User: The target is the chemotaxis protein CheX from Heliomicrobium, and the binder is a nanobody. All structures here are computed, and every change in binding is judged by a structure prediction model's confidence in the interface, with nothing measured in a lab.
Target sequence: MDVKHIDPFLEALHNVLPMLGFQQITRGKLSVGERFVSGKGVIVLIGTTGDVAGNIAYNLTEEVSKKIASTMMGGMPVDTFDALAQSAVSELVNMLTANAAMTLESRQIKMDISPPTIILGQNSTVTICNSRFLTVEYVVDGMKIDVNFGFNQK
Starting nanobody: QVQLVESGGGLVQAGGSLRLSCAASERTRFIKSFGWFRQAPGKEREFVAAISWSDGSTDYADSVKGRFTISRDNNKNTISLQMNSLKPEDTAVYYCAASLSSLLRRNPALAQHWGQGTQVTVSS

The predicted pose of the binder on its target:
């Protein structure tokens, strides 16, 4: 797993989230997993192609997902994680991943992204690669956002 | 970076028409939507219209619905706003915006790029 492929995602958080009013953005724990991600409530999955090919899975609790959805919709309260709230979370994940892809492109590294797929449920199991993947915990105003990078090795 | 340049503003009598254009620079492949916003002196910037880059679907503020038409030319990276039946309350600086999100109407903070603005003045 090449660090130069991961660093643009921290940059994307700093590029996108402050505009939405999020202030404290830090990288937390790094860990390694194998093959599949166990969901905490909401997984948003994006496929990648090009120089950095594979799958990226954003793993969130439902509570964090509701806070994100509310922010994306201008502060509207979110009591139920319905289709509109799910779409709002998928939109943020797409914005973050697209921003990272634009940064990679400026560094001559091509990454194209798929539309996001949202997967609901505690303990859902999502295969993102055939071997080991990197998990990066991002902490945004106390909210934990785990990003799982299942990029193919060449 | 994406750069947006507006043109077509000016002075027009009430009841008249203007057509605004917004030219986008290269590197628009991740942009999901474009929109027009406006700001009158002493007022907050407000949404006018948006268009989805993927399917061409449009959305309009109630105050302009039926009078304004947003359109796109994918071949030239250009977004247009046709403004008909102009009223003095349409007087404002009009801004073009681009977003990586389709939620631009709901939250203007999702705009990634803004133009410099073009003045529209509607005399009574």
């Amino acid at each position: 797993m090449d660090v130069k492929h991961i660093d643009p995602f921290l940059e994307a958080l700093h590029n996108v989230l402050p505009m939405l009013g999020f202030q404290q953005i830090t990288r937390g724990k790094l860990s390694v997993g194998e093959r599949f991600v166990s969901g905490k409530g909401v997984i948003v999955l994006i496929g990648t192609t090009g120089d950095v090919a594979g799958n990226i899975a954003y793993n969130l609790t439902e509570e964090v997902s509701k806070k994100i959805a509310s922010t994306m919709m201008g502060g509207m309260p979110v009591d139920t994680f319905d289709a509109l709230a799910q779409s709002a979370v998928s939109e943020l994940v797409n914005m973050l991943t697209a921003n990272a892809a634009m940064t990679l492109e400026s560094r001559q590294i091509k990454m194209d992204i798929s539309p996001p797929t949202i997967i609901l449920g505690q303990n859902s199991t999502v295969t993102i690669c055939n071997s080991r993947f990197l998990t990066v915990e991002y902490v945004v105003d106390g909210m934990k956002i785990d990003v799982n990078f299942g990029f193919n090795q060449k | 970076q994406v750069q947006l340049v507006e043109s077509g503003g000016g002075l027009v009598q009430a009841g008249g028409s203007l057509r605004l254009s917004c030219a986008a620079s290269e590197r628009t492949r991740f942009i999901k939507s474009f929109g027009w916003f406006r700001q009158a002196p002493g007022k907050e910037r407000e949404f006018v219209a948006a268009i989805s880059w993927s399917d061409g679907s449009t959305d309009y503020a109630d105050s302009v619905k039926g009078r304004f038409t947003i359109s796109r030319d994918n071949n030239k990276n250009t977004i247009s706003l046709q403004m008909n039946s102009l009223k003095p309350e349409d007087t404002a600086v009009y801004y073009c915006a681009a977003s990586l999100s389709s939620l631009l109407r709901r939250n203007p903070a999702l705009a990634q790029h803004w133009g410099q603005g073009t003045q529209v003045t509607v005399s009574s």
Counting residues straight along each chain, round one is L103Y, in CDR3. What does L103 do, and what happens to it?

Expert: The starting nanobody is the first incumbent. Its L103 rests against M72, A88 and E91 on the target's helices. L103Y is predicted to be harmless, no better and no worse, so the incumbent stays. Y103 keeps A88 and E91, loses M72 and hydrogen-bonds to target S87. Elsewhere, the side chain of binder R29 gains a hydrogen bond to the target's backbone at M111. Probably the polar hydroxyl's new bond roughly pays for the lost greasy contact.

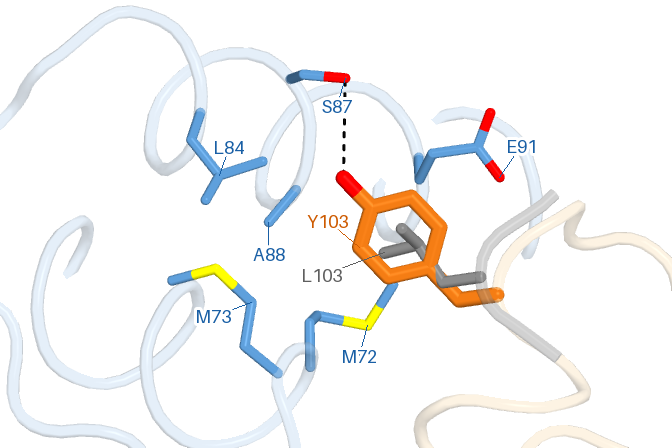
Close-up of L103Y, with the old side chain in gray, the new one in orange and target residues M72, M73, L84, S87, A88 and E91 in blue. The close-ups each come from a single predicted structure, whose polar contacts are dashed; the text follows the consensus of the predictions, so the two can differ.

User: Next is F30V, in CDR1. What is F30 touching?

Expert: F30 lies against A98, A101 and M102 on a target helix and I113 on a strand. F30V is expected to hurt, and the incumbent stays. The model can't settle on a placement for V30 at the interface. Valine is much smaller and has no ring, so it likely fills too little of this greasy patch.

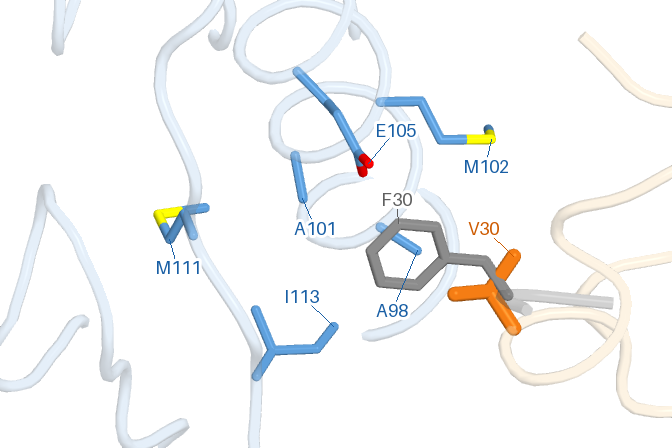
Close-up of F30V beside target residues A98, A101, M102, E105, M111 and I113.

User: What about A109G, near the end of CDR3?

Expert: A109 makes only light contact with M19 and L20 of the target. Trimming it is predicted to be harmless, and the incumbent is unchanged. G109 keeps the same faint contacts. Only a methyl group goes, from a spot where it was doing little.

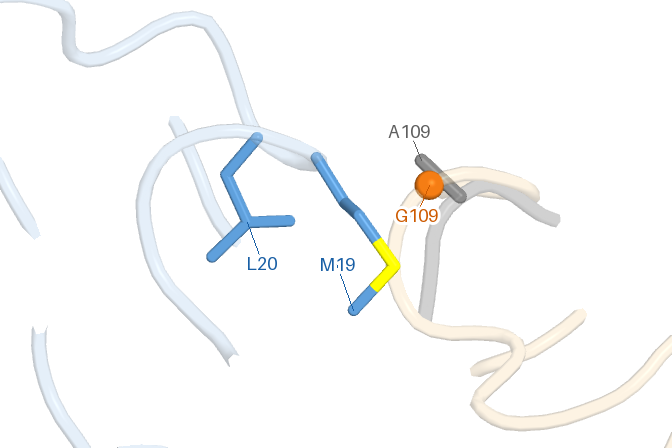
Close-up of A109G beside target residues M19 and L20.

User: Now two changes together, R29S in CDR1 and L110F in CDR3.

Expert: R29 forms salt bridges with the target's E105 and D112, while L110 sits against L20, M72 and M95. The pair is expected to hurt, so it is dropped. S29 has no lasting contact with the target. F110 keeps L20 and M72 but loses M95. Nearby, binder S101 gains contact with E91, and N107 loses its hydrogen bond to the target's backbone at T71. Losing a positive charge that faces two acids is a plausible cost, but the round can't separate the two changes.

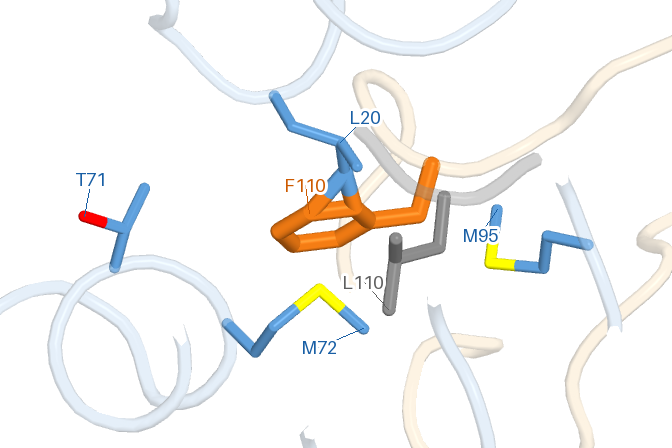
Close-up of L110F beside target residues L20, T71, M72 and M95.

User: Another pair: F30L with L103R.

Expert: In the incumbent, still the starting design, F30 covers A98, A101, M102 and I113, and L103 covers M72, A88 and E91. This pair is predicted to be very harmful, and the incumbent stands. Neither L30 nor R103 gets a placement the model trusts. Leucine lacks the ring of phenylalanine, and arginine brings charge to a largely greasy contact; either could contribute, and the blame can't be divided.

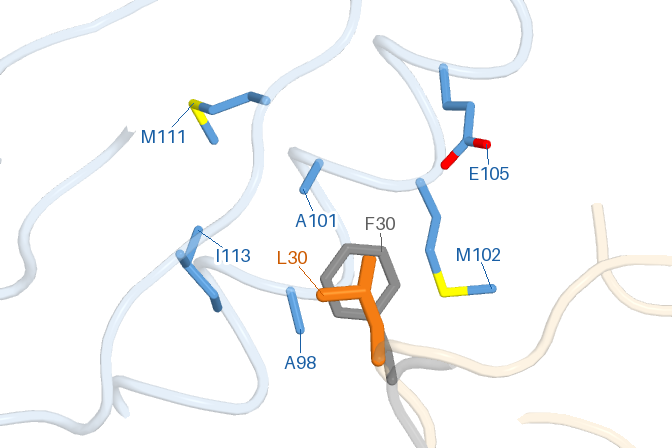
Close-up of F30L beside target residues A98, A101, M102, E105, M111 and I113.

User: S102Q, in CDR3?

Expert: S102 holds the target's E91 twice, through its own backbone and through a second hydrogen bond. S102Q is predicted to be harmless, leaving the incumbent in place. Q102 keeps the backbone hydrogen bond and loses the other. The surviving bond doesn't depend on the side chain, which may be why the swap is tolerated.

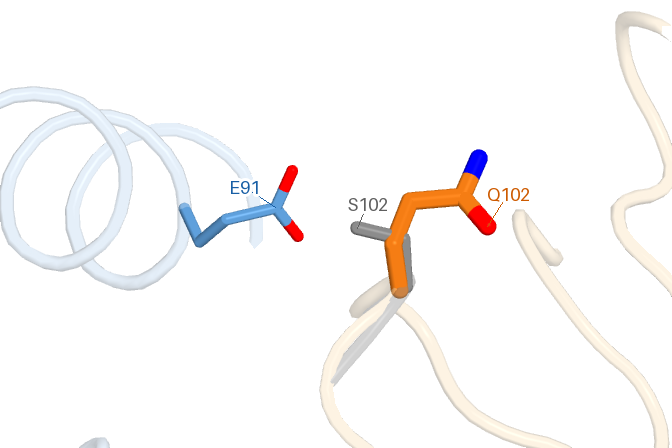
Close-up of S102Q beside target residue E91.

User: L100I looks gentle. What does L100 touch?

Expert: It touches M95, on a target helix. Gentle or not, L100I is expected to hurt, and the incumbent stays. I100 still reaches M95, so the listed contacts don't explain the loss. The two side chains are equal in size but branch differently, which may affect the fit.

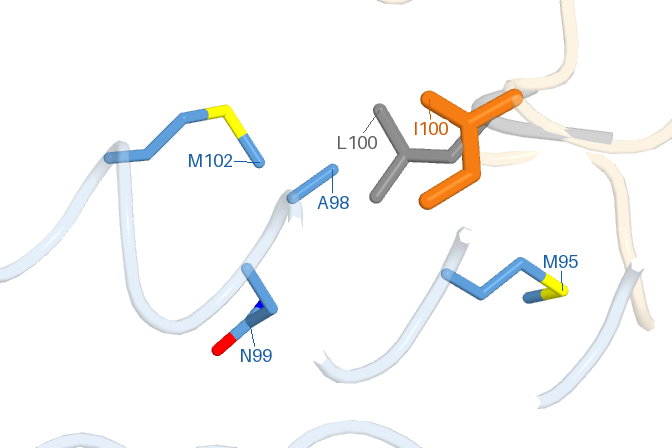
Close-up of L100I beside target residues M95, A98, N99 and M102.

User: K32R in CDR1, together with R106Y in CDR3?

Expert: K32 forms a salt bridge with the target's E91, and R106 only brushes M73, G74 and L84. Together the changes are predicted to be helpful, and the design carrying both becomes the incumbent. R32 keeps the salt bridge and adds contact with N94. Y106 settles against M73, M76 and L84. R29 also gains a side-chain hydrogen bond to the target's backbone at M111. An aromatic ring suits a patch of methionines and leucine better than a charge does, a likely part of the gain, though the two changes were not tried apart.

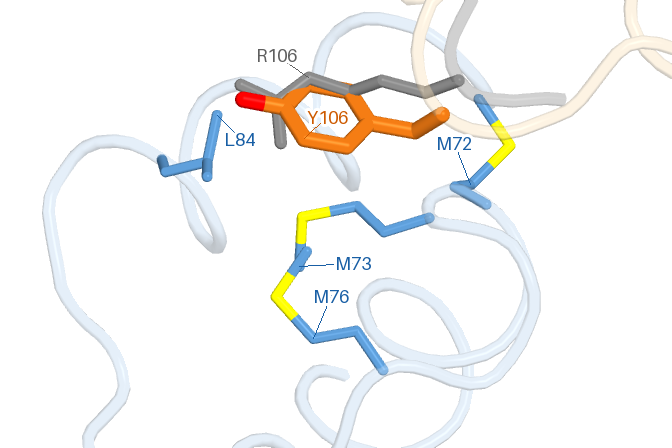
Close-up of R106Y beside target residues M72, M73, M76 and L84.

User: From that incumbent, R32G and Y106I together?

Expert: R32 has its salt bridge with E91 and its contact with N94, and Y106 has M73, M76 and L84. Replacing both is predicted to be very harmful, so the incumbent keeps R32 and Y106. The model finds no dependable position for G32 or I106. Glycine can't offer a charge to E91, and isoleucine has no ring, but the round doesn't show which loss matters more.

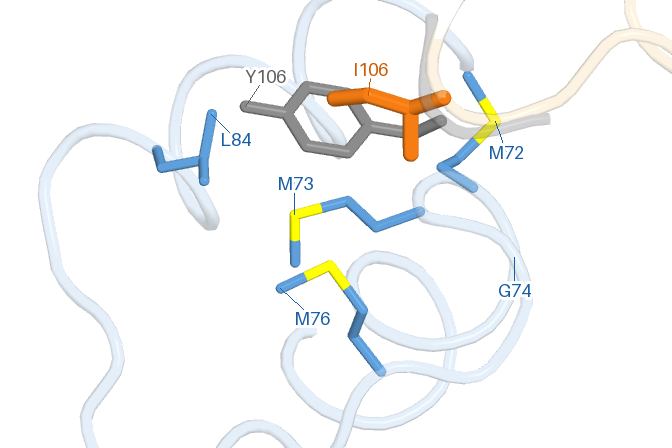
Close-up of Y106I beside target residues M72, M73, G74, M76 and L84.

User: F30Y with S101G?

Expert: F30 lies against A98, A101, M102 and I113, and S101 against M95. The pair is expected to hurt badly, and it isn't kept. Y30 holds on to A98 and I113 and gains a side-chain hydrogen bond to the target's backbone at M111, but loses A101 and M102. G101 merely grazes E91. Around them, S99 gains a hydrogen bond to E91 and L100 a backbone one to N94, while R29 loses its bond at M111, S102 its bond to E91, and L103 its contact with M72. The new polar bonds seemingly don't repay the lost contacts; which change does more harm is unknown.

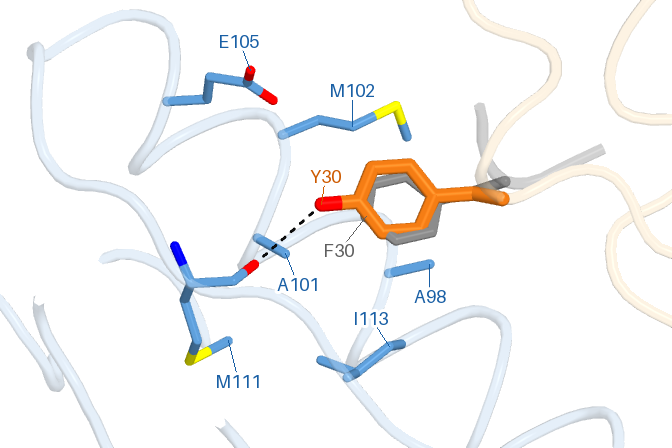
Close-up of F30Y beside target residues A98, A101, M102, E105, M111 and I113.

User: L100 again, this time L100Y.

Expert: In the present incumbent L100 touches both M95 and M102. L100Y is expected to hurt, and leucine stays. Y100 contacts the same two methionines, so once more the contacts don't account for the result. Tyrosine is bulkier and more polar than leucine, which may suit this spot less well.

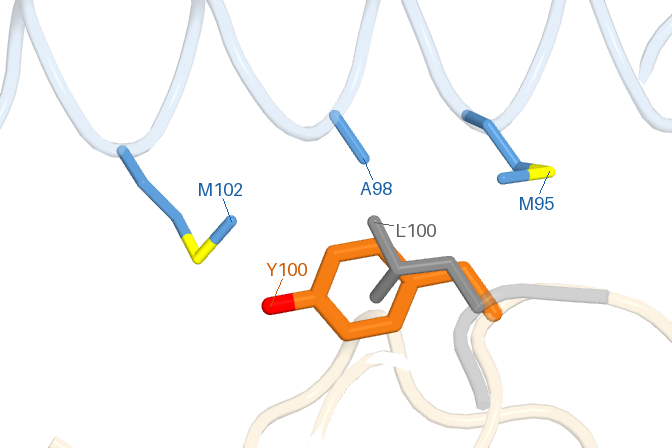
Close-up of L100Y beside target residues M95, A98 and M102.

User: Q112A, at the far end of CDR3?

Expert: Q112 has only a slight hold on the target, near M19 and M95. Even so, Q112A is predicted to be harmful, and the incumbent is unchanged. A112 has no lasting contact at all. Its shorter side chain probably can't reach, though so faint a contact explains the result only in part.

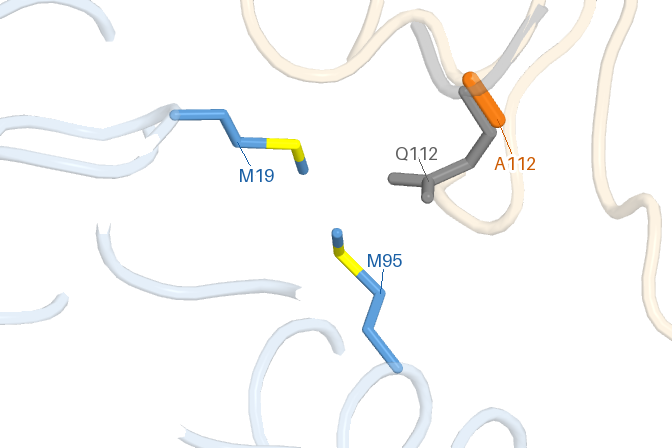
Close-up of Q112A beside target residues M19 and M95.

User: L103Q and N107D together?

Expert: L103 touches M72, A88 and E91. N107 sits against G74, and its side chain hydrogen-bonds to the target's backbone at T71. The pair is predicted to be very harmful and is set aside. Neither Q103 nor D107 is placed with any certainty. Glutamine is more polar than leucine and aspartate adds a negative charge, so either may be at fault.

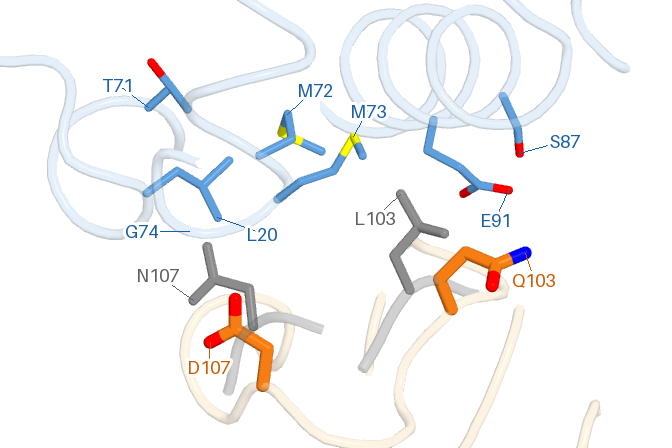
Close-up of L103Q and N107D beside target residues L20, T71, M72, M73, G74, S87 and E91.

User: F30V was tried on the starting design. What does it do on this incumbent?

Expert: F30 has the same neighbors as before: A98, A101, M102 and I113. Here F30V is expected to hurt badly, a larger loss than in the earlier round, and F30 stays. V30 just grazes M102, and binder S101 loses its contact with M95. With a single change made, the loss traces to this position, and valine's small size is again the likely reason.

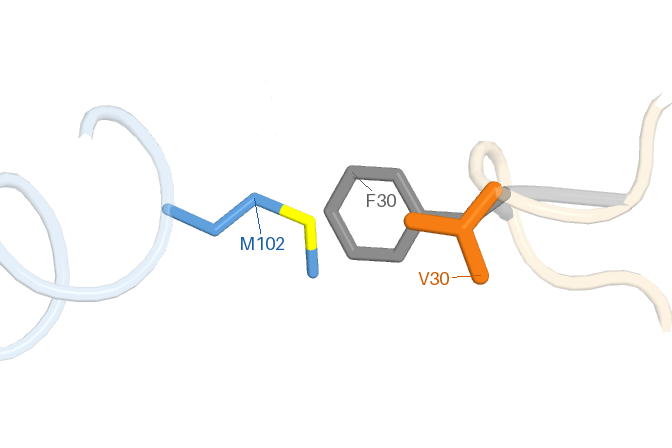
Close-up of F30V beside target residue M102, with the old binder laid onto the new pose.

User: S101T?

Expert: S101 rests against M95. S101T is predicted to be helpful, and the design with T101 becomes the incumbent, still carrying R32 and Y106. T101 touches E91 as well as M95, while neighboring S102 loses its hydrogen bond to E91 and keeps only the backbone one. Threonine keeps serine's hydroxyl and adds a methyl group, which probably supplies the extra contact.

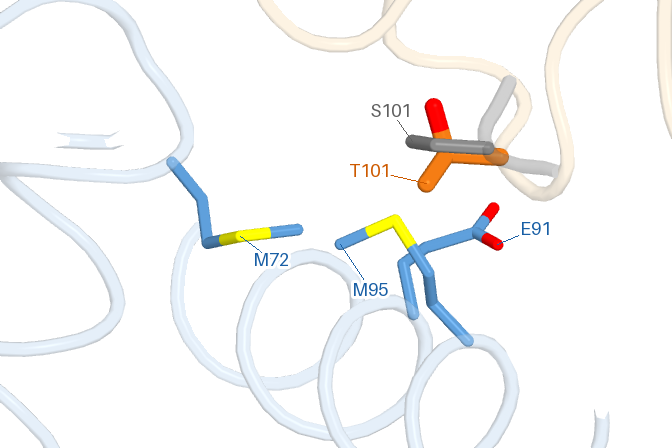
Close-up of S101T beside target residues M72, E91 and M95.

User: And S102I on top of that?

Expert: S102 now holds E91 through its backbone hydrogen bond alone. S102I is expected to hurt, so serine remains in the incumbent. I102 keeps that bond and also lies against E91, so it loses no listed contact. A likely reason is that a greasy side chain is a poor neighbor for a charged glutamate, whereas the polar glutamine tried earlier was tolerated.

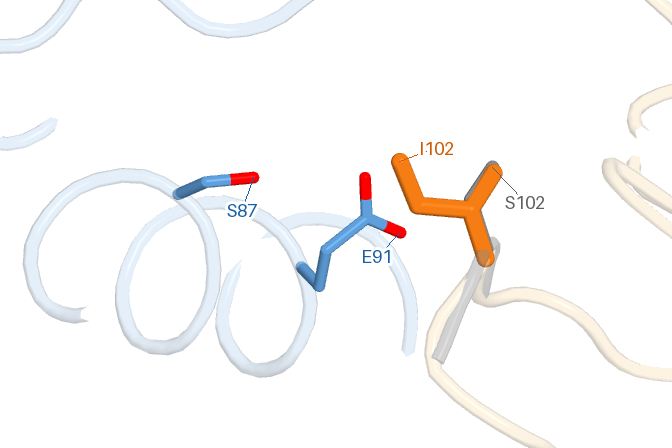
Close-up of S102I beside target residues S87 and E91.

User: Y106L with L110I?

Expert: Y106 covers M73, M76 and L84, and L110 covers L20, M72 and M95. Together the changes are predicted to be harmful, and the incumbent keeps both old residues. L106 retains only M73, and I110 only L20. There are gains nearby: S102 regains a hydrogen bond to E91, and N107 touches M72 and hydrogen-bonds to the target's backbone there. They don't seem to make up for the greasy contact lost at two positions, whose shares can't be told apart.

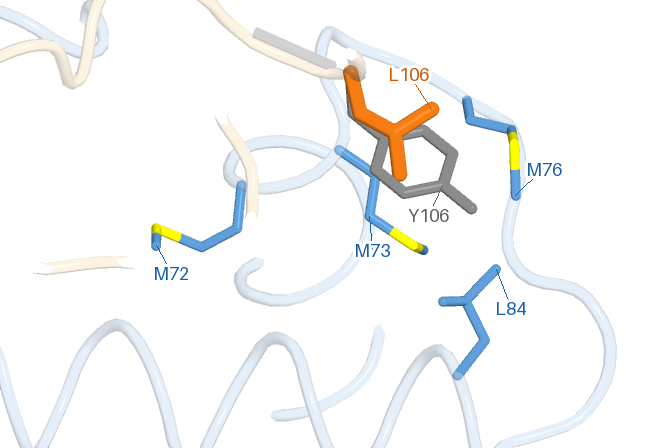
Close-up of Y106L beside target residues M72, M73, M76 and L84.

User: L103F?

Expert: L103 still touches M72, A88 and E91. L103F is predicted to be helpful, and it joins R32, Y106 and T101 in the new incumbent. F103 reaches M72, M73, L84, S87, A88 and E91. T101 gains M72 and S102 regains its hydrogen bond to E91, while Y106 gives up L84. The larger, fully nonpolar ring probably covers more of this greasy patch than leucine can.

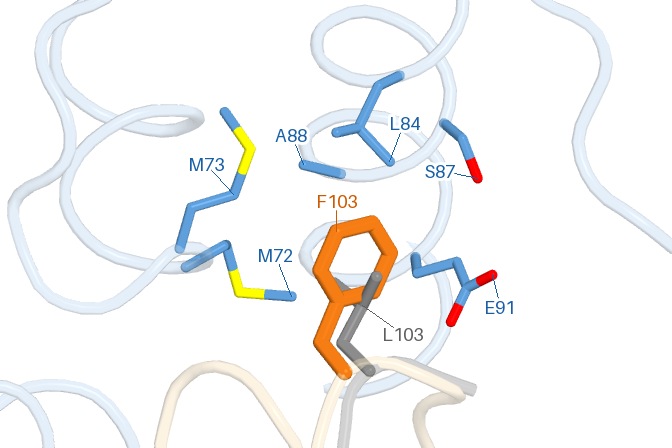
Close-up of L103F beside target residues M72, M73, L84, S87, A88 and E91.

User: Which design is ahead after all these rounds?

Expert: The one with K32R, R106Y, S101T and L103F, which is predicted to be a large improvement on the starting nanobody.
Final nanobody: QVQLVESGGGLVQAGGSLRLSCAASERTRFIRSFGWFRQAPGKEREFVAAISWSDGSTDYADSVKGRFTISRDNNKNTISLQMNSLKPEDTAVYYCAASLTSFLRYNPALAQHWGQGTQVTVSS

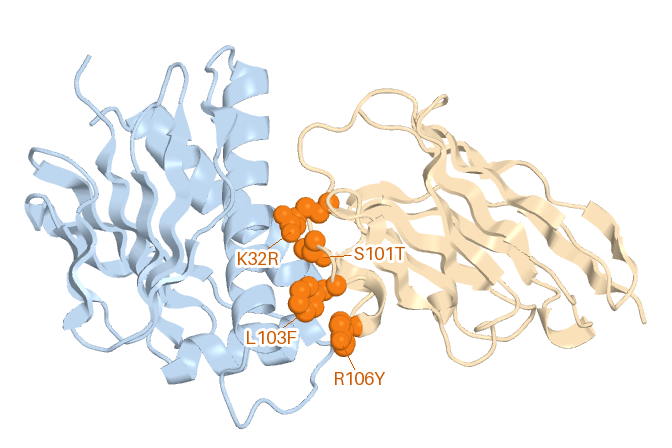
The whole final complex, with the target in pale blue, the nanobody in pale orange and the side chains that differ from the start as orange spheres.

User: So what does this target want from a binder?

Expert: The predictions favor greasy side chains over the methionine-rich helices, with charged or polar groups placed to meet the acids.

In CDR1, position 30 wants phenylalanine against A98, A101, M102 and I113. Valine is predicted to hurt both times; leucine and tyrosine appear only in failing pairs. Position 32 calls for a positive charge facing E91. Arginine is in the best design, but its edge over lysine was never isolated. R29, facing E105 and D112, looks worth keeping, though its loss was tested only alongside another change.

In CDR3, position 103 favors phenylalanine. Tyrosine merely matched leucine there, and arginine and glutamine belong to failing pairs. Position 106 seems to want tyrosine near M73 and M76, on evidence from paired changes only. Leucine is favored at 100, where isoleucine and tyrosine are both expected to hurt for reasons the contacts don't show. L110 also looks best left alone, again judging from pairs.

Around E91, threonine is favored at 101, and 102 should stay small or polar, since glutamine is tolerated and isoleucine is not. N107 is a sensible residue to keep, with its hydrogen bond at T71, though aspartate was never tried there by itself. Q112 is better kept than cut to alanine, while 109 accepts alanine or glycine.

What to avoid, then, is shrinking F30, putting a greasy side chain at 102, or assuming that a swap which preserves the contacts is safe.